Scientist: The target is a bacterial DUF2203 family protein: MSNVFHINSRRTFSEDDARSLLPVVRRITDQAVRSSSEIQEQLRWVPKEEALYHRLTKQLESIIRTWASKISRLGCGPRGIWLVDFDAGNGWFSWRYGDDDLNFFTSNQISRGVASSAFEELLS

The starting nanobody, numbered sequentially, is: QVQLVESGGGLVQAEGSLRLSCLVSGDYGGLYIMGWYRQAPGKQREFVARILLDVATTYADSVRGRFTISKDNSKKTLYLQMGSLQPEDTAVYYCRLIYRGSYWGQGTQVTVSS

A model of the two together, with the target as the first chain:
């Protein structure tokens, strides 16, 4: 049986599984960060009233949505810009662009519920 | 934990101006997605403005051209400069930070009299 998650986006990770997938997560995120940085630099020079400003803003949002989609397909949770959670059942491992390694949190350390959908709401 | 504290609300006459501030404190990853929302009496909370990655700003149509969102990372503060205020802008204004979920401030009342 394949170890790859297919149609179910829910996945739980051991620490070893999360560490094995982390290089892929880093690569996907690095590409998105570079693409978004190019757009951010252009936005610095474009007057906000111009149509180009609106188009560049939409491109930036699209880069972020594409990143979140790729992260989700790995079974991970895109919980904010460049922020990825790996569900562990009793908690989660977290990685954010710029982190050296995973950080572990137990479920009782951070509030859950409707707050977890905020990033998806923004991206929809 | 992250805390958001709004200030700058008050009573102002129509066509007046106000600047709202939202101070962010605590342990957060970055101020990548922040925004302002408002809720008038008897209405649902509505989007006002958002700033994404410090550069990309988006506004509700009802406030475009009158309101300006900005952020000062060194002061960890989000701003909403409100101009040409009208009575329909009367609402409680809320600051929002999206980091793992949503963090909201307590709200600050803005009242615009005729």

Colleague: Every structure and outcome here is a computed prediction, unconfirmed by experiment.

Scientist: What do L53→K and R96→F do to the binder?

Colleague: It is predicted to bind far more weakly, with no reliable pose. Binder L53 lay against target Q40, L60 and I81, and binder R96 paired with target E121. Charging a greasy contact and removing a salt bridge could both hurt.

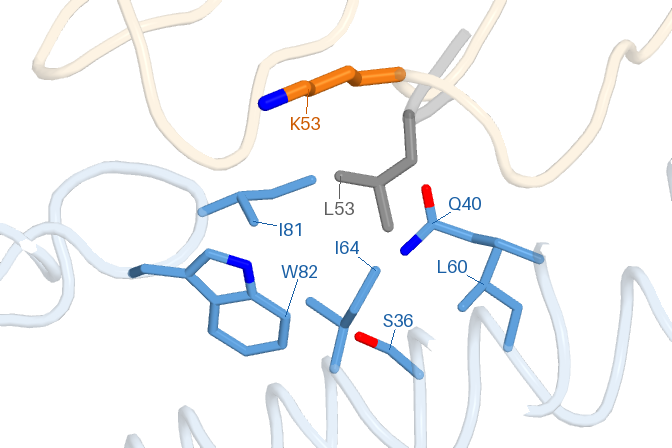
L53→K overlaid on the earlier pose, with the old side chain gray, the new orange, and target residues including L60 and I81 blue. Here and below, any dashes link polar atoms that lie close in one sampled model; the discussion ignores those that don't recur across predictions.

Scientist: And Y32→R with R100→K?

Colleague: Predicted binding is weaker. Position 32 has no stable contact either way. Lysine 100 keeps the backbone bond to target R79 but loses arginine's links to target D85 and S94, a possible cause.

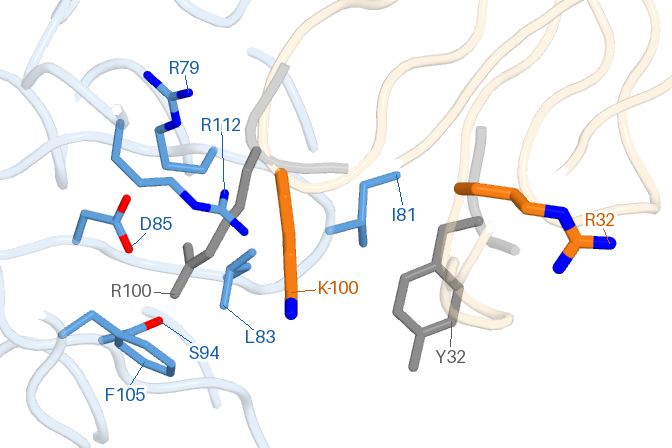
R100→K and Y32→R, with target R79, D85 and S94.

Scientist: What about G29→L and L52→K?

Colleague: The pair is predicted to bind more weakly. Residue 52 trades hydrophobic contact with target L60, I64 and I81 for a salt bridge to E61, apparently displacing binder R50 from that partner. Position 29 still only grazes the target.

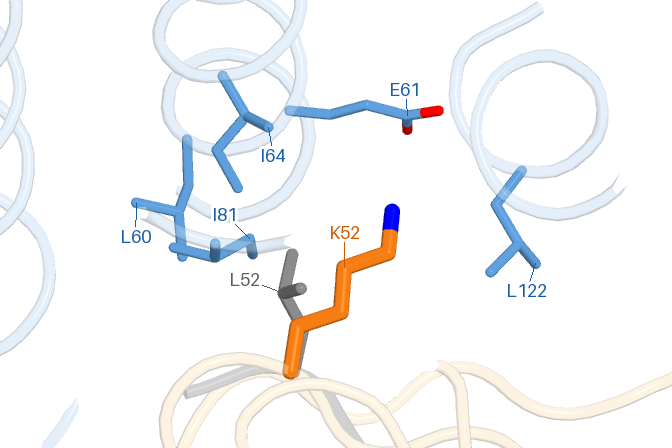
L52→K, with target L60, E61 and I64.

Scientist: L31→N with L53→F?

Colleague: This design is predicted to bind more tightly and becomes the incumbent. Phenylalanine keeps leucine's contacts and adds target I64 and W82, suggesting that the ring fills the hydrophobic patch better. Position 31 makes no lasting contact here, though the round cannot separate the changes.

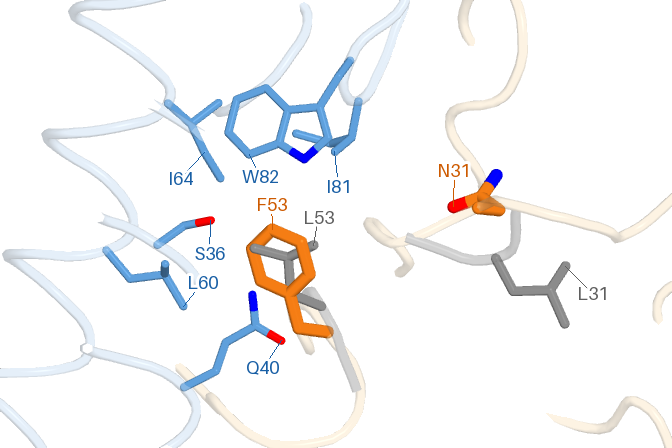
L53→F and L31→N, with target I64, I81 and W82.

Scientist: How do L52→N and R96→H fare?

Colleague: Far weaker binding is predicted, without a dependable pose. Binder R96 only brushes the target in the incumbent, whereas L52 meets target L60 and I64, so polar asparagine is the likelier culprit.

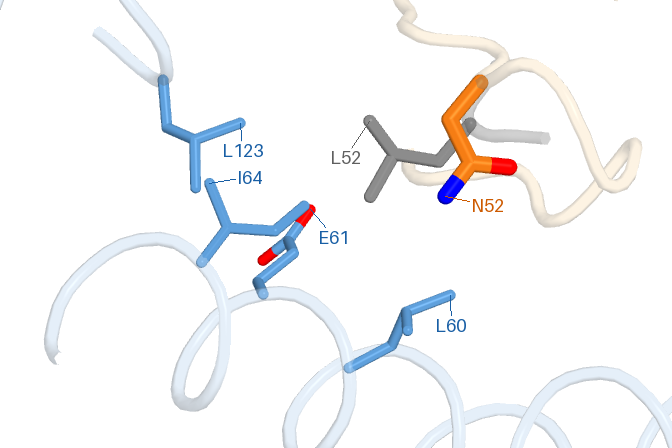
L52→N overlaid on the earlier pose, with target L60 and I64.

Scientist: Y32→F together with F53→Y?

Colleague: That is predicted to bind far more weakly. The new tyrosine hydrogen-bonds to target W82 but loses I64, while position 32 loses only faint contacts. A hydroxyl may suit this patch poorly, though the contacts hardly explain so large a drop.

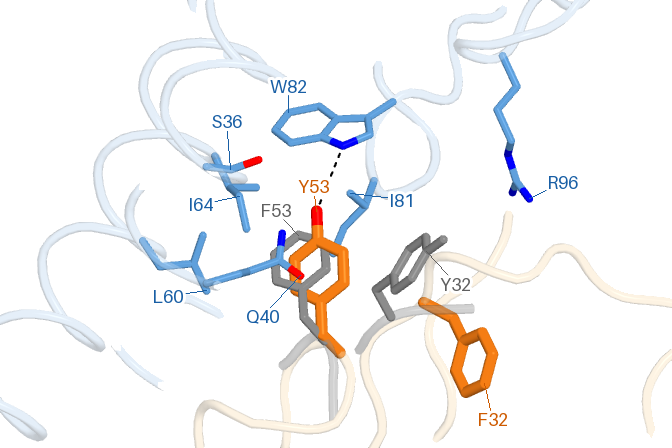
F53→Y and Y32→F, with target I64, I81 and W82.

Scientist: What happens with L52→K and S102→G?

Colleague: Modelled binding is far weaker, and the pose is uncertain. Binder S102 had no stable contact to lose, so suspicion falls on placing a charge beside target L60 and I64.

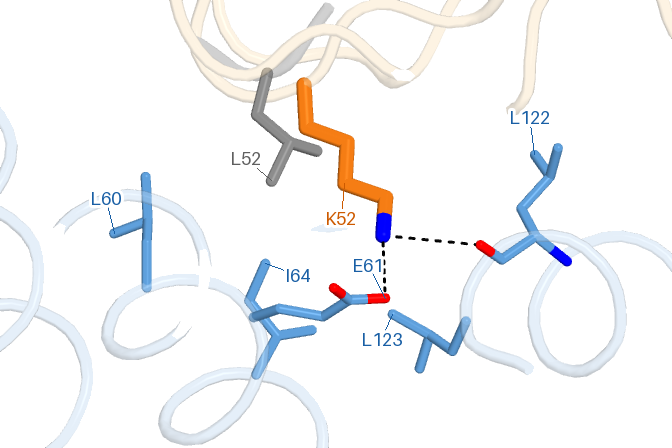
L52→K, with target L60, E61 and I64.

Scientist: And G29→S with T57→I?

Colleague: They are predicted to bind more tightly, and both join the incumbent. Isoleucine gives up threonine's side-chain hydrogen bond to target Y53, keeps the backbone one, and reaches target K48, perhaps against its hydrocarbon stem. Position 29 stays peripheral.

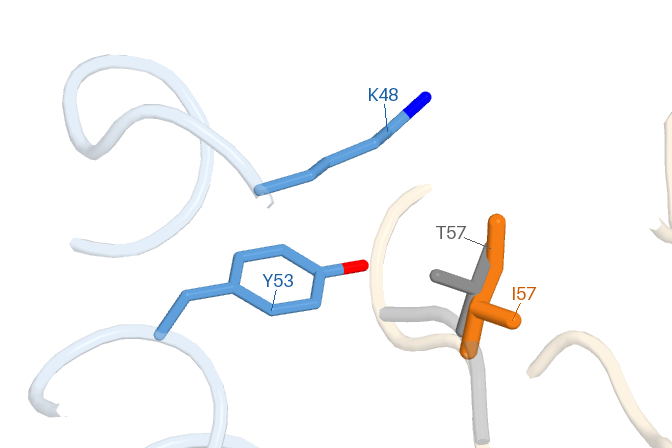
T57→I, with target K48 and Y53.

Scientist: F53→T and Y103→S?

Colleague: The variant is expected to bind far more weakly. Threonine holds none of the ring's contacts, the pose shifts, and binder L52 leaves target I64. Position 103 has no steady partner before or after, so the emptied patch is the likelier cause.

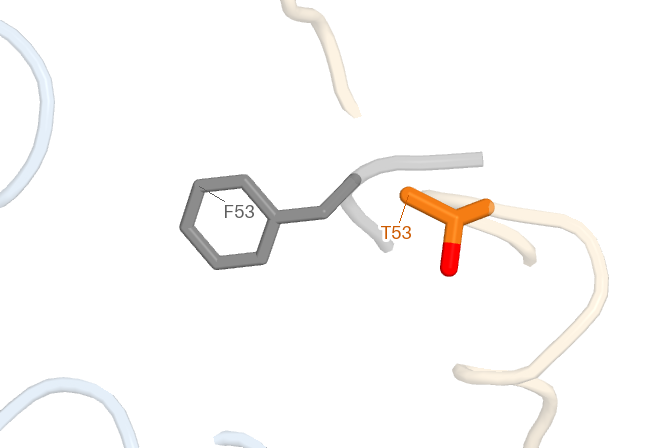
F53→T, with the old binder overlaid on the new pose and no target residue near enough to draw.

Scientist: What of S29→G and R100→L?

Colleague: Predicted binding is about the same, so the incumbent stays. Leucine leaves target L83 and S94 and rests on target R96, where arginine had brought like charges together. Relief of repulsion may offset the losses. Position 29 sheds only a glancing contact.

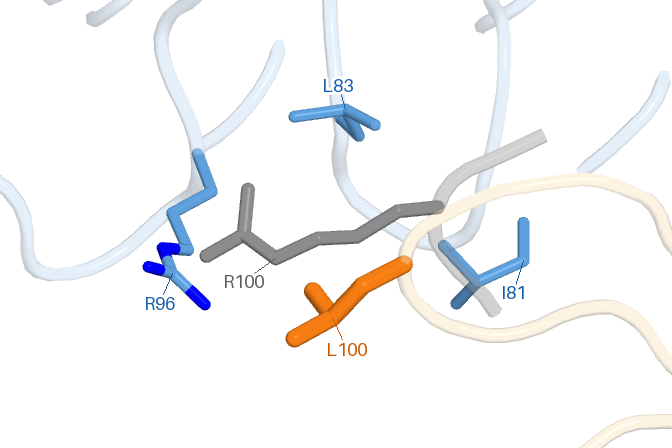
R100→L, with the old binder overlaid on the new pose, beside target L83 and R96.

Scientist: N31→D with G101→I?

Colleague: This pair is predicted to bind more weakly. Residue 31 still touches target I81. Residue 101 meets target G113 but loses its backbone bond to R79, which passes to binder R100. Either lost glycine flexibility or the new charge could be responsible.

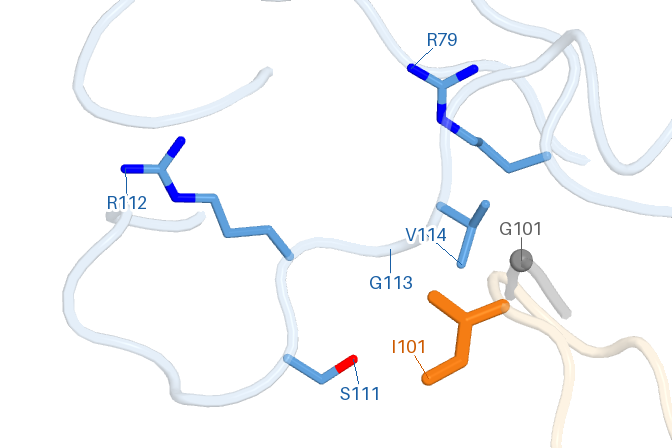
G101→I, with target R79 and G113.

Scientist: How about F53→Y and R96→Y?

Colleague: The prediction is weaker binding. Tyrosine 53 again bonds to target W82 and loses I64. Tyrosine 96 touches target A118 but forfeits arginine's salt bridge to E120 and bond to the E121 backbone. Both may contribute.

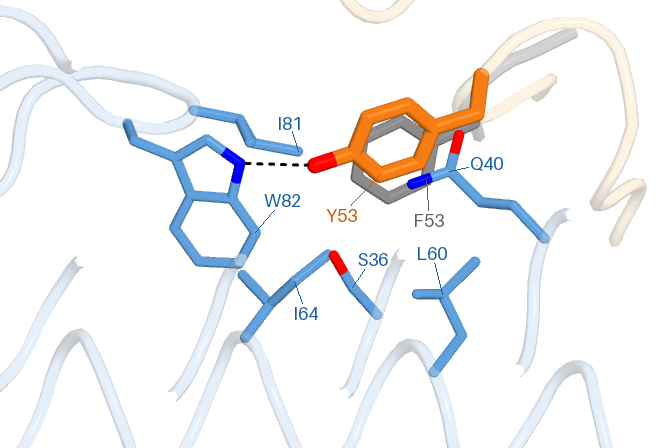
F53→Y, with target I64 and W82.

Scientist: F53→W plus R100→E?

Colleague: Expected binding is essentially unchanged, and neither is kept. Glutamate turns repulsion from target R96 into a salt bridge, while tryptophan retains target I64 and I81 but loses L60 and W82. A gain and a loss may cancel.

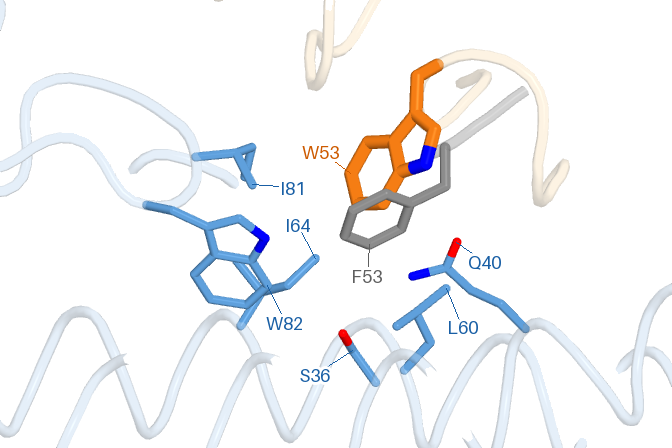
F53→W, with target L60, I64 and W82.

Scientist: What about reverting with N31→L and F53→L?

Colleague: That is predicted to bind more weakly. Residue 31 loses the contact it now has with target I81, and residue 53 loses target I64 and W82. This supports the pair without saying which matters more.

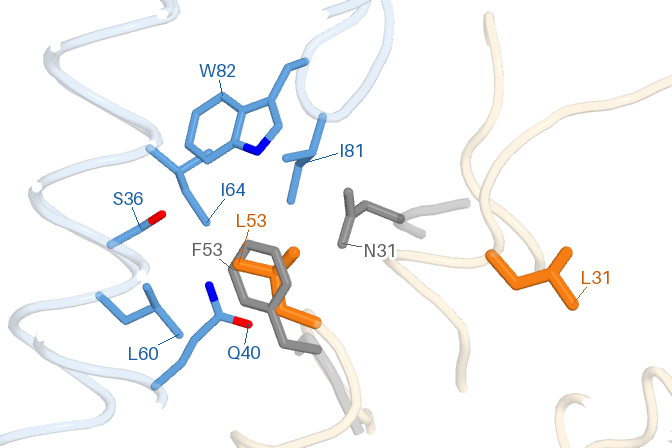
F53→L and N31→L, with target I64, I81 and W82.

Scientist: And F53→L with I98→L?

Colleague: Predicted binding holds roughly level, and the incumbent remains. Residue 53 sheds the same contacts, but leucine 98 adds target F119 and binder N31 reaches target W82, which may compensate.

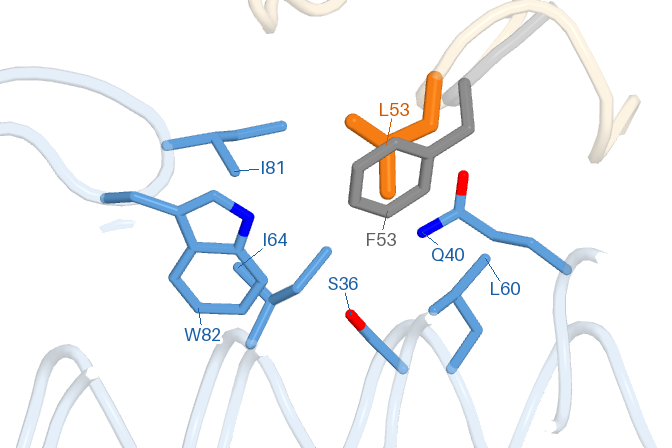
F53→L, with target L60, I64 and W82.

Scientist: L52→E and T58→V?

Colleague: These are predicted to bind far more weakly, leaving no trustworthy pose. Glutamate would put a negative charge beside target E61 and hydrophobic L60 and I64. Valine also cannot make threonine's hydrogen bond to E61.

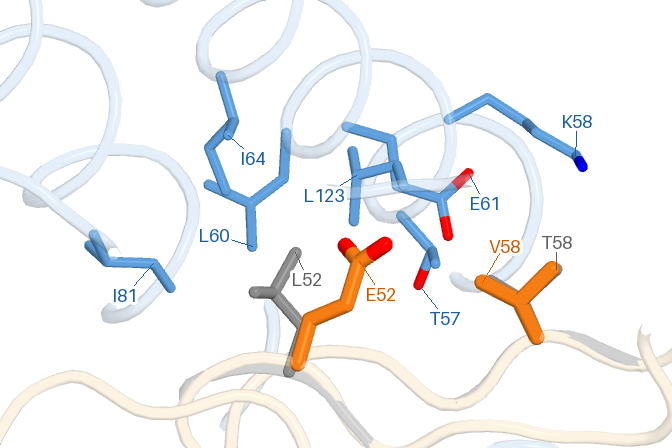
L52→E and T58→V overlaid on the earlier pose, with target L60, E61 and I64.

Scientist: What do I98→F and R100→D do?

Colleague: Together they are predicted to bind more tightly, giving a new incumbent. Phenylalanine keeps target L122 and adds G80 and F119. Residue 100 leaves target L83 and S94, no longer repels target R96, and instead meets R112 and hydrogen-bonds with R79 and G113. Fuller packing and better charge matching may both help.

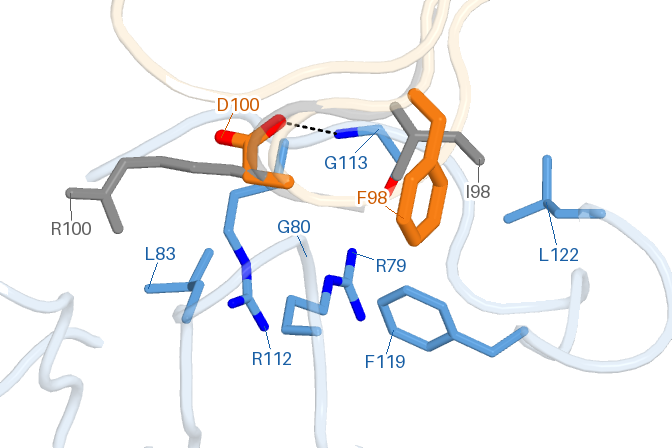
R100→D and I98→F, with target R79, R112, G113 and F119.

Scientist: R50→L with S102→R?

Colleague: Binding is predicted to be far weaker, with no settled pose. Binder R50 had a salt bridge to target E61 and a bond to the L122 backbone, both impossible for leucine. A bulky arginine might also disturb residue 102's backbone bond to target V114.

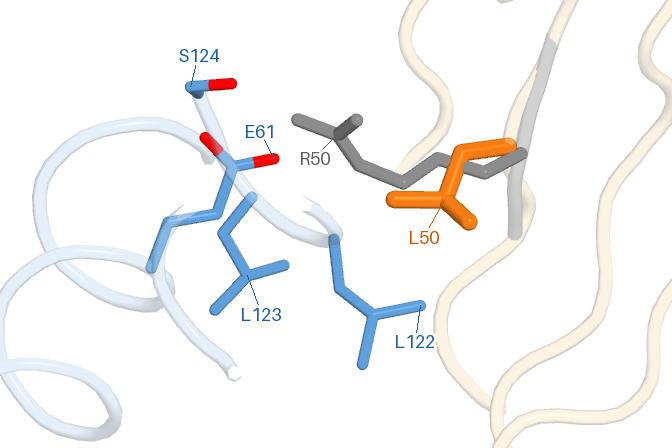
R50→L overlaid on the earlier pose, with target E61, L122 and L123.

Scientist: Which design comes out best?

Colleague: The one carrying G29→S, L31→N, L53→F, T57→I, I98→F and R100→D, predicted to bind far more tightly than the start: QVQLVESGGGLVQAEGSLRLSCLVSGDYSGNYIMGWYRQAPGKQREFVARILFDVAITYADSVRGRFTISKDNSKKTLYLQMGSLQPEDTAVYYCRLFYDGSYWGQGTQVTVSS

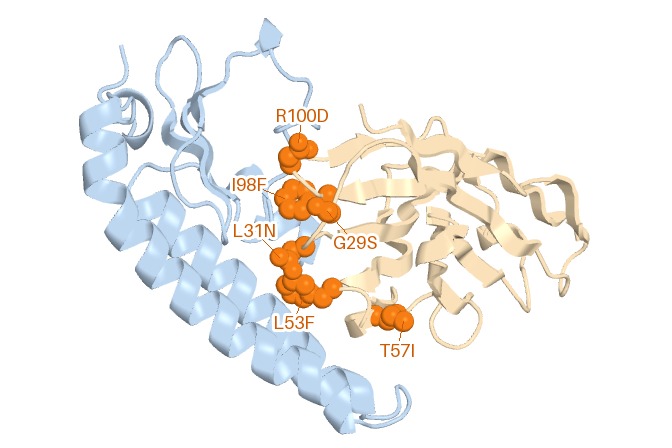
The final complex, with the target pale blue, the binder pale orange and changed side chains as orange spheres.

Scientist: So what does this target want?

Colleague: The predictions favor a hydrophobic center in CDR2, with binder L52 and F53 covering target L60, I64, I81 and W82. Around it, they favor binder R50 and T58 as polar partners for target E61, isoleucine at 57 against target K48, and asparagine at 31 beside target I81. In CDR3, they favor arginine at 96 facing target E121, phenylalanine at 98 against target F119 and L122, and aspartate at 100 near target R79 and R112, followed by small residues that bond through their backbones.

They disfavor charged or polar side chains at 52 and 53, even tyrosine, and replacing the binder's arginines at 50 and 96. Because the changes come in pairs, each single-position preference remains an inference.